Mutating a minibinder against a YugN-like protein

The surface that this binder covered, on a YugN-like family protein from Bacilli, consisted of an exposed strand edge and the strands and loops around it, set with aromatic and charged side chains. The 70-residue minibinder paired one of its own strands with that edge and laid a helix alongside. All structures and effects on binding described here, however believable, were computed rather than measured.

Target sequence: MYFENTNLENLTADQELIVSVMKKNGLECDGGWDYERMTFDKRFDTREGRYYLRVFSYAKSGDVGAHDAILTLMKPVLGKYYYPHGVEYGDDEVYPAHLVKKCEEILKKVKLDLEAFKIHA

Starting binder sequence: GRLRVPNRDLRDFMLSLDPEFRGFYEHLASKGKPVEHFEVGNDDFTYNFYYDPEEDSYIVEYYPRRPPHQ

Predicted starting complex, target first:
Amino acid sequence: MYFENTNLENLTADQELIVSVMKKNGLECDGGWDYERMTFDKRFDTREGRYYLRVFSYAKSGDVGAHDAILTLMKPVLGKYYYPHGVEYGDDEVYPAHLVKKCEEILKKVKLDLEAFKIHA
Amino acid sequence: GRLRVPNRDLRDFMLSLDPEFRGFYEHLASKGKPVEHFEVGNDDFTYNFYYDPEEDSYIVEYYPRRPPHQ
């Protein structure tokens, strides 16, 4: 499922700032070997299954992993894991309401933290 | 990388990437309609599939699998 109202979609900032804010909020950086993509992941193990909160990103400028990279964030998504190979992000999948609410709270904090640093720039 | 795969070719395309994707394809097919976004991966690549209803096809974005970071 996609999170439509986070105001994170198309947010562009320094990679180092984004990585720091994401890590603070429990999302691990999972950088692509193609130097163009970086994914921020939080895994949830629930009785209903394994889920991933994901925020994809791409390099606006510079190479992913380089000090001077600038990332643009994509619309955040929650996906259900299907062992051993797949993740489904479709709206026809069942997502636990408590998990959705927790993910919304996490994403709100990410947005507020990014705004705090950009305001002082 | 990036390419387009018609919906009618999805099964054969996924199996051509990796025979082990069959189980997940069967799960997707059981939905009775195209799933708008899904991901599959093996040791070599991660593939993200985005359904385009206007073309009845998937945009497939793929990149090398990162080393495990956990």

Each design was made from the best one so far, called the incumbent, and compared with it. Residues of the target are labelled as such, and all others belong to the binder.

The first design carried E20R, in the second helix, where the glutamate lay against target H85 and hydrogen-bonded to it. It ranked about level with the starting binder. Arginine kept the packing without the hydrogen bond, which suggested that this bond contributed little.

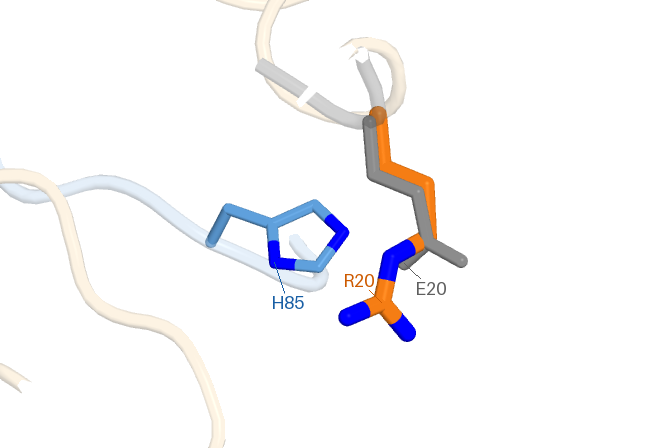
E20R beside target H85, with the old side chain in gray, the new one in orange and the target in blue. Only one of the repeated predictions is pictured each time, with dashes for its possible hydrogen bonds; the text follows the consensus of the predictions, so the two can differ.

E61Y, in the fourth strand, replaced a glutamate that formed a salt bridge with target R37. The mutation was predicted to be tolerated, with no gain, and was not kept. Tyrosine rested against the same arginine, so one kind of contact may have compensated for the other.

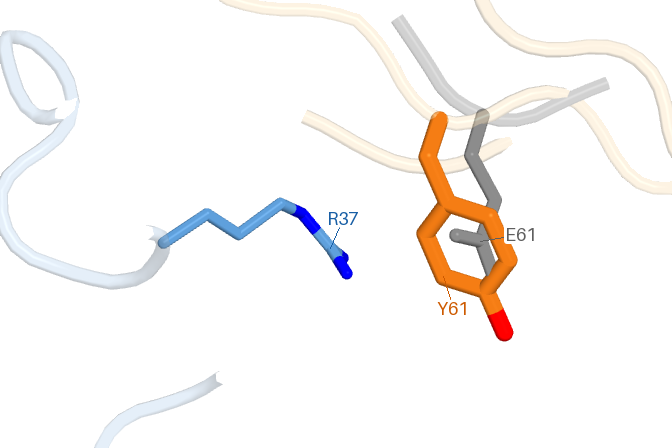
E61Y next to target R37.

E39D shortened a side chain in the second strand, the one paired with the target. The glutamate made a salt bridge to target R54, a hydrogen bond to target Y89 and a backbone bond to target V87. Predicted binding hardly changed, and the incumbent stayed. Aspartate preserved all three interactions, so the carboxylate seemed to matter more than its exact reach.

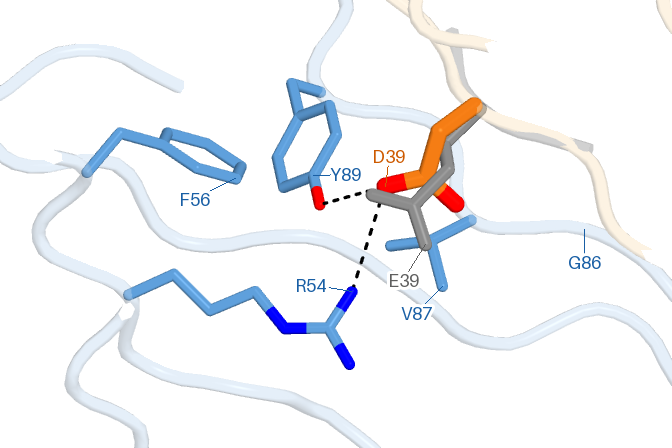
E39D among target R54, F56, V87 and Y89.

K31E reversed the charge of a lysine in the second helix that formed salt bridges with target E88 and E93 and touched target D92. This design was expected to be a weaker binder. The new glutamate sat near all three acidic residues, probably turning attraction into repulsion.

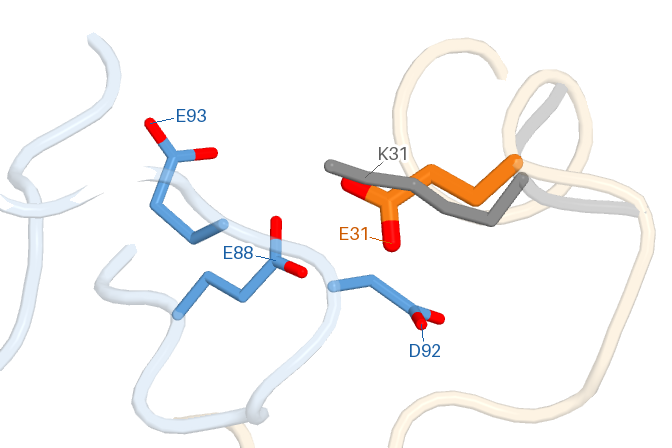
K31E with target E88, D92 and E93.

In the same helix, F24A removed a ring that lay against target Y82 and G86. The design ranked worse. Alanine touched target Y83 instead, and although new contacts appeared elsewhere, E20 and F21 both lost hold of target H85. The phenylalanine probably helped to seat the helix.

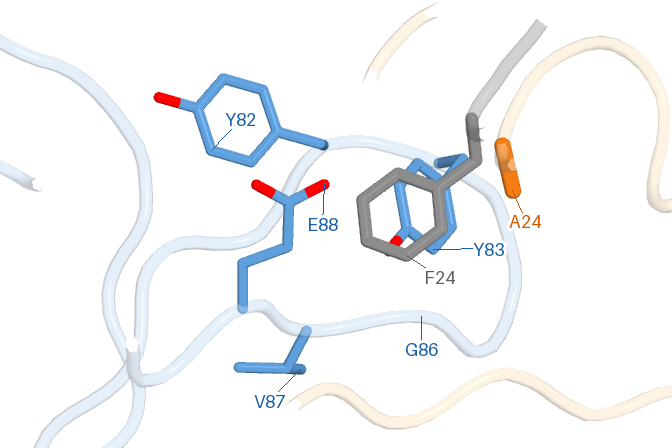
F24A near target Y82, Y83 and G86.

H69M changed a residue near the binder's C-terminus that had no lasting contact with the target. It made no appreciable difference to the ranking and was set aside. Methionine found no steady partner either, as might be expected outside the interface.

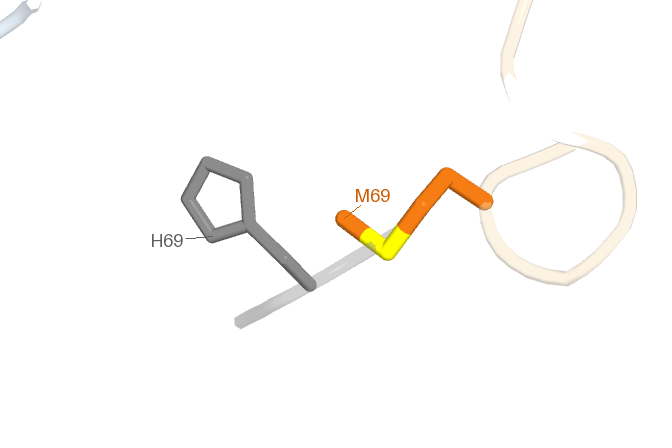
H69M, with the old binder overlaid on the new pose and no target residue near enough to draw.

E36R reversed a charge in the loop leading into the second strand, where the glutamate sat close to the similarly charged target D91. The design was predicted to bind far better and became the incumbent. Arginine lay against target Y2 and formed a salt bridge with target E4. Removing a repulsion while adding these contacts probably explained the gain, and apparently outweighed the new proximity to the positive target K75.

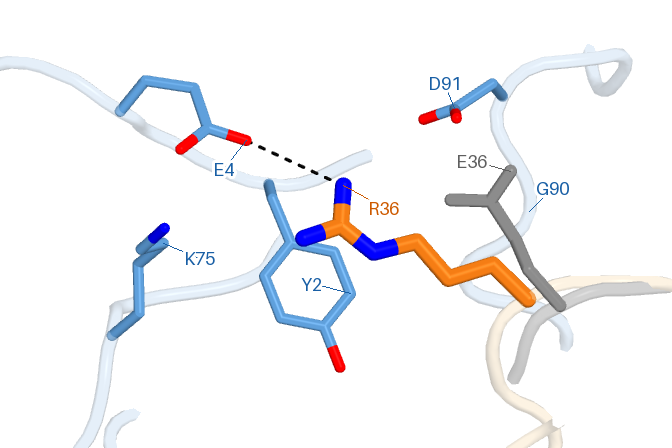
E36R among target Y2, E4, K75 and D91.

The next design combined E39I, G41Y and Y50V. E39 held target R54 and Y89 through its side chain, G41 bonded to target H85 through its backbone, and Y50 only grazed target Y2. The combination ranked far worse. Strand pairing survived, and I39 and Y41 both added packing, but the salt bridge to target R54 and the hydrogen bond to target Y89 were gone, and V50 made no steady contact. Loss of the carboxylate was a plausible cause, though the three effects could not be separated.

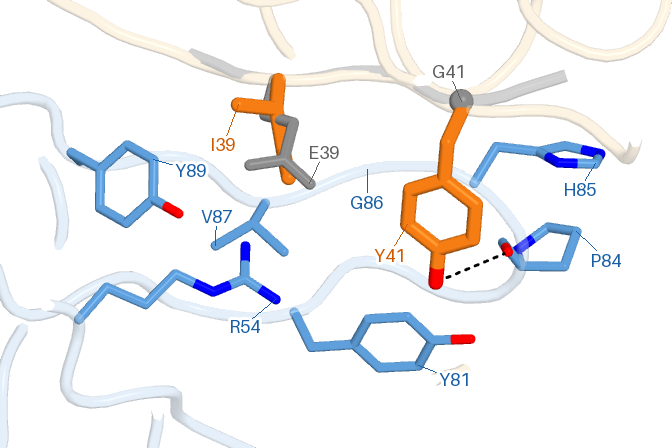
E39I and G41Y with target R54, Y81, H85, V87 and Y89.

R66G removed a loop side chain that leaned on target W33. The change was predicted to be neutral and was not retained. Glycine scarcely reached the tryptophan, implying that this peripheral contact was dispensable.

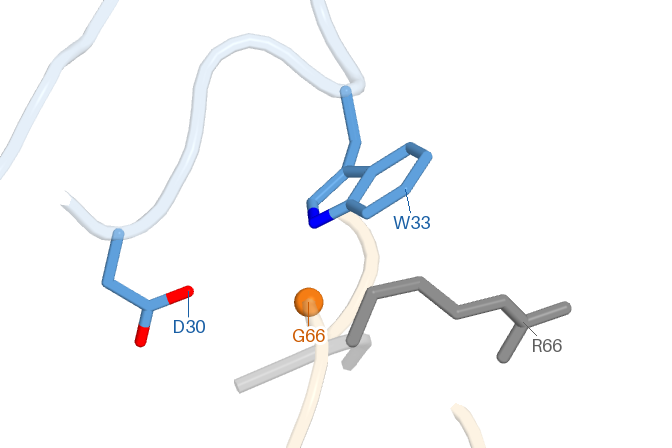
R66G near target D30 and W33.

H27A trimmed a histidine in the second helix that rested on target Y82 and hydrogen-bonded to both target Y82 and E88. The mutation was predicted to be damaging. Alanine still touched the tyrosine but made neither hydrogen bond, a loss that extra packing by L28 and K31 apparently did not repay.

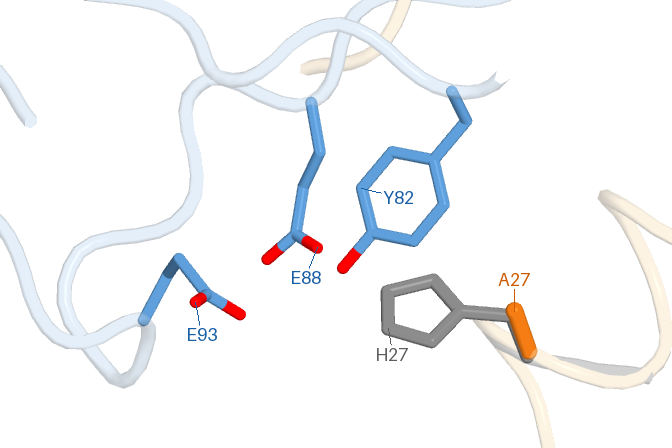
H27A with target Y82, E88 and E93.

One residue along, L28Y replaced a leucine that only brushed target E88. The result was expected to be a much weaker binder. Tyrosine made fuller contact with that glutamate, but F21 parted from target H85 and F24 from target V87. The larger ring may have pushed the helix out of its preferred position.

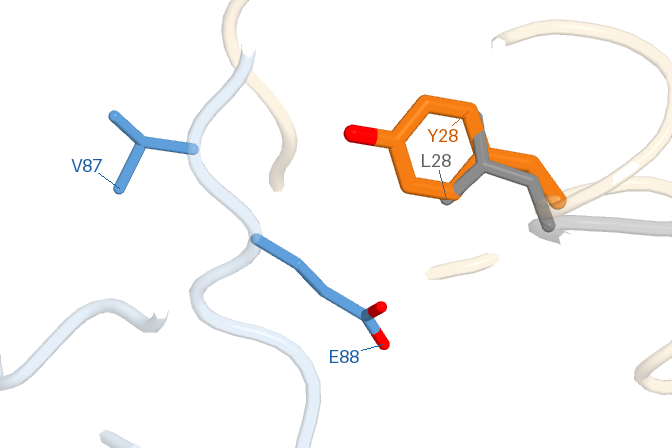
L28Y beside target V87 and E88.

K33F exchanged a loop lysine, salt-bridged to target D92, for an aromatic residue. This design was predicted to bind worse. Phenylalanine made no stable contact with the target, so a charge pair seemed to have been lost with little in return.

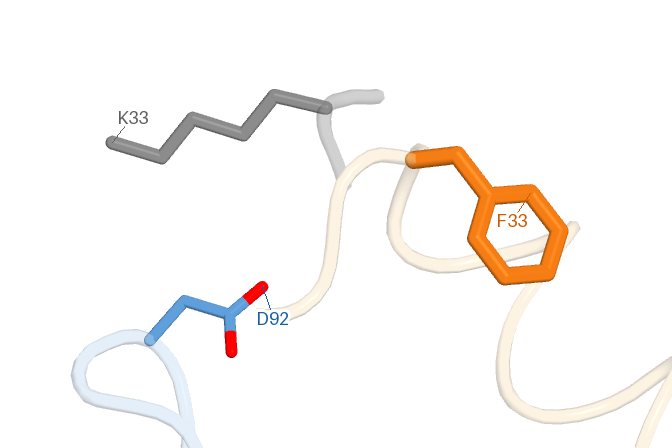
K33F next to target D92.

H27F put a different ring in place of the histidine that hydrogen-bonded to target Y82 and E88. It ranked far worse than the incumbent. Phenylalanine pressed against both residues but could bond to neither, and F24 lost its contact with target V87. Together with the alanine result, this pointed to the histidine's polar atoms as the useful feature. A nonpolar ring against a carboxylate may have carried an additional cost.

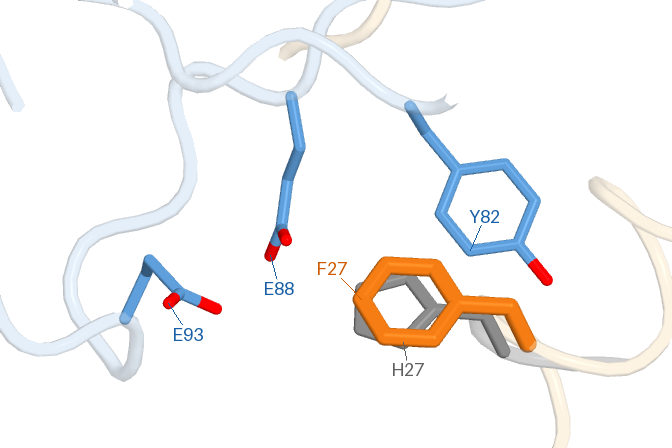
H27F among target Y82, E88 and E93.

In the third strand, N48Y enlarged an asparagine that lightly touched target F56 and Y89. Weaker binding was predicted. Tyrosine settled against target F56, while H37 lost its own contact with that ring. The newcomer may have displaced a more useful interaction, although contacts gained elsewhere left the explanation uncertain.

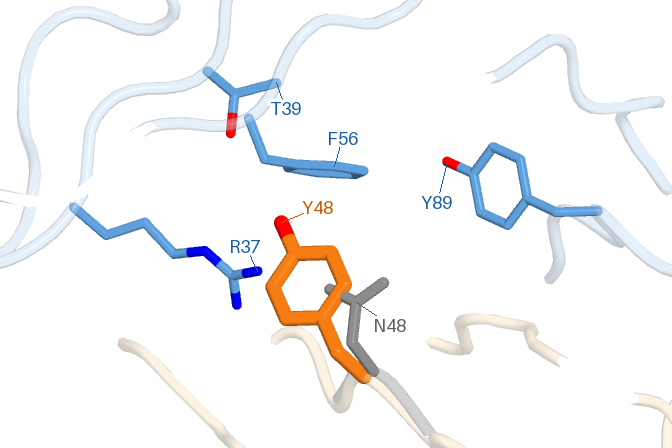
N48Y with target R37, T39, F56 and Y89.

G41W added a large side chain to the second strand, where glycine had engaged target H85 through backbone hydrogen bonds alone. The mutation was predicted to be advantageous and joined E36R in the incumbent. Tryptophan kept the strand pairing and spread over target Y81, H85, G86 and V87, probably burying surface that glycine had left open. The earlier tyrosine here had packed against only target H85, and its effect had been obscured by two other mutations.

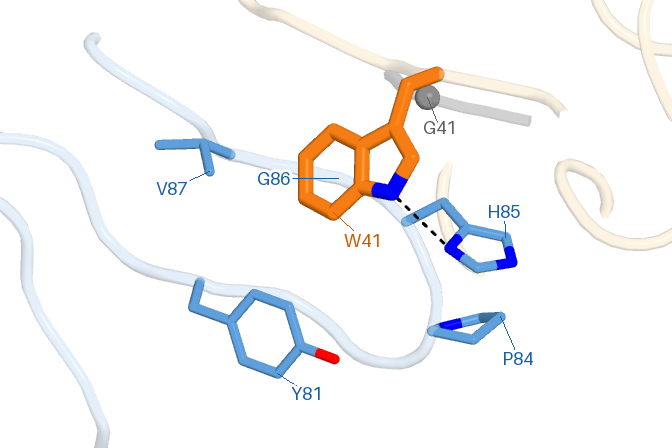
G41W with target Y81, H85, G86 and V87.

G23D, K33R and N48Q were then tried together. G23 had no steady target contact, K33 paired with target D92, and N48 lay at the fringe of target F56 and Y89. The design ranked better, and all three mutations were carried forward. D23 stayed clear of the target, R33 kept the salt bridge, and Q48 reached target F56 without displacing H37, unlike the earlier tyrosine. E39 also gained packing against target V87 and Y89. A closer fit around the glutamine was one possible reason, but no single mutation could be credited.

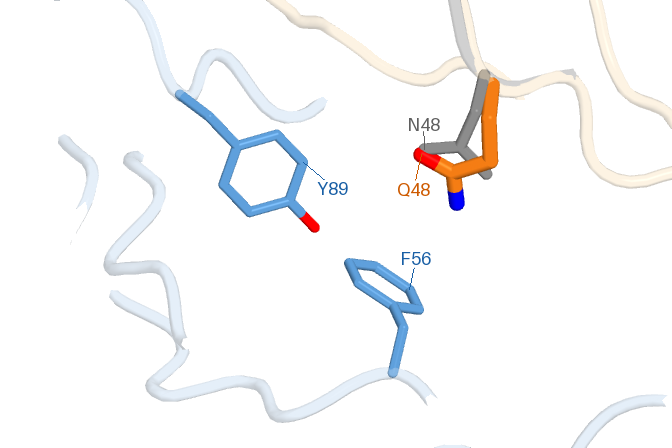
N48Q beside target F56 and Y89.

H37I altered a second-strand histidine that touched target Y2, F56 and Y89, hydrogen-bonded to target Y2 and paired its backbone with target Y89. The mutation was predicted to be severely damaging. Isoleucine retained the backbone bond and touched both tyrosines, but lost the hydrogen bond to target Y2 and the contact with target F56. This aromatic site seemed to suit a flat, polar ring better than a branched hydrocarbon.

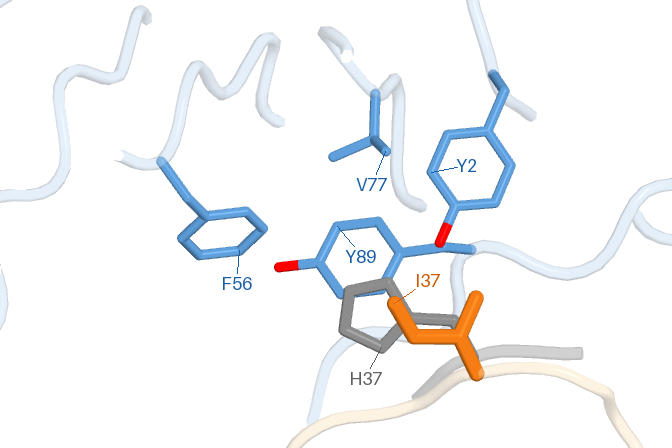
H37I among target Y2, F56, V77 and Y89.

Another design combined R36H, E39Y and H69F. In the incumbent, R36 lay on target Y2 and formed salt bridges with target E4 and D91, E39 bonded to target R54 and Y89, and H69 remained free. A far weaker binder was expected from this set. H36 and Y39 both touched the target, but the salt bridges at these positions vanished, as did the hydrogen bond from position 39 to target Y89. F69 made no lasting contact. The lost charge pairs were the likeliest cause, with the share of each unknown.

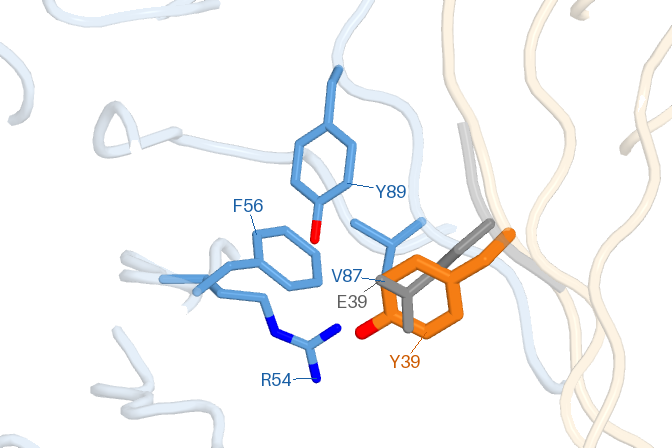
E39Y with target R54, F56, V87 and Y89.

W41N put a small polar residue in place of the tryptophan covering target Y81, H85, G86 and V87. The design was predicted to bind worse. Asparagine maintained the backbone hydrogen bonds but lost the packing, supporting the inference that the tryptophan's advantage came from its broad ring.

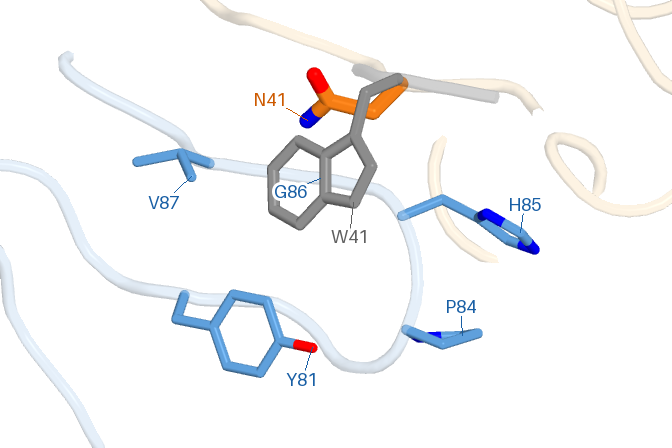
W41N near target Y81, H85, G86 and V87.

The best design overall therefore carried G23D, K33R, E36R, G41W and N48Q. It ranked far better than the starting binder, and its interface was modelled with confidence.

Final binder sequence: GRLRVPNRDLRDFMLSLDPEFRDFYEHLASKGRPVRHFEVWNDDFTYQFYYDPEEDSYIVEYYPRRPPHQ

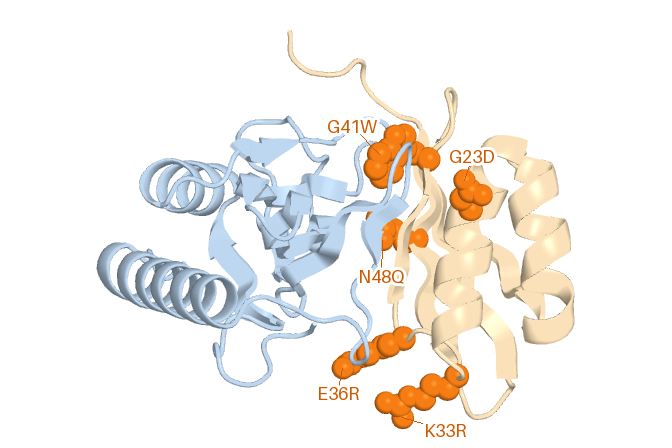
The final complex, with the target in pale blue, the binder in pale orange and the side chains that differ from the start as orange spheres.

Against this target, the predictions favored a binder strand paired with the backbone of target H85, V87 and Y89, with side chains matched to each part of that edge. These were a histidine at 37 among the target's aromatic rings, an acid at 39 facing target R54, and a tryptophan at 41 covering the patch around target Y81. On the neighboring helix, they favored a phenylalanine at 24 for packing and a histidine at 27 for hydrogen bonding. Positive residues at 31, 33 and 36 complemented the target's acidic side chains, with arginine at 36 giving the largest predicted gain. Glutamine fitted at 48, though it was never tested alone, while the individual changes at 20, 61, 66 and 69 mattered little.

The predictions disfavored acids at 31 or 36, small residues at 24 or 41, tyrosine at 28 or 48, and nonpolar replacements for the histidines at 27 and 37. Added bulk was favored where it covered open surface, but not where it cost a central salt bridge, a hydrogen bond or a neighbor's packing.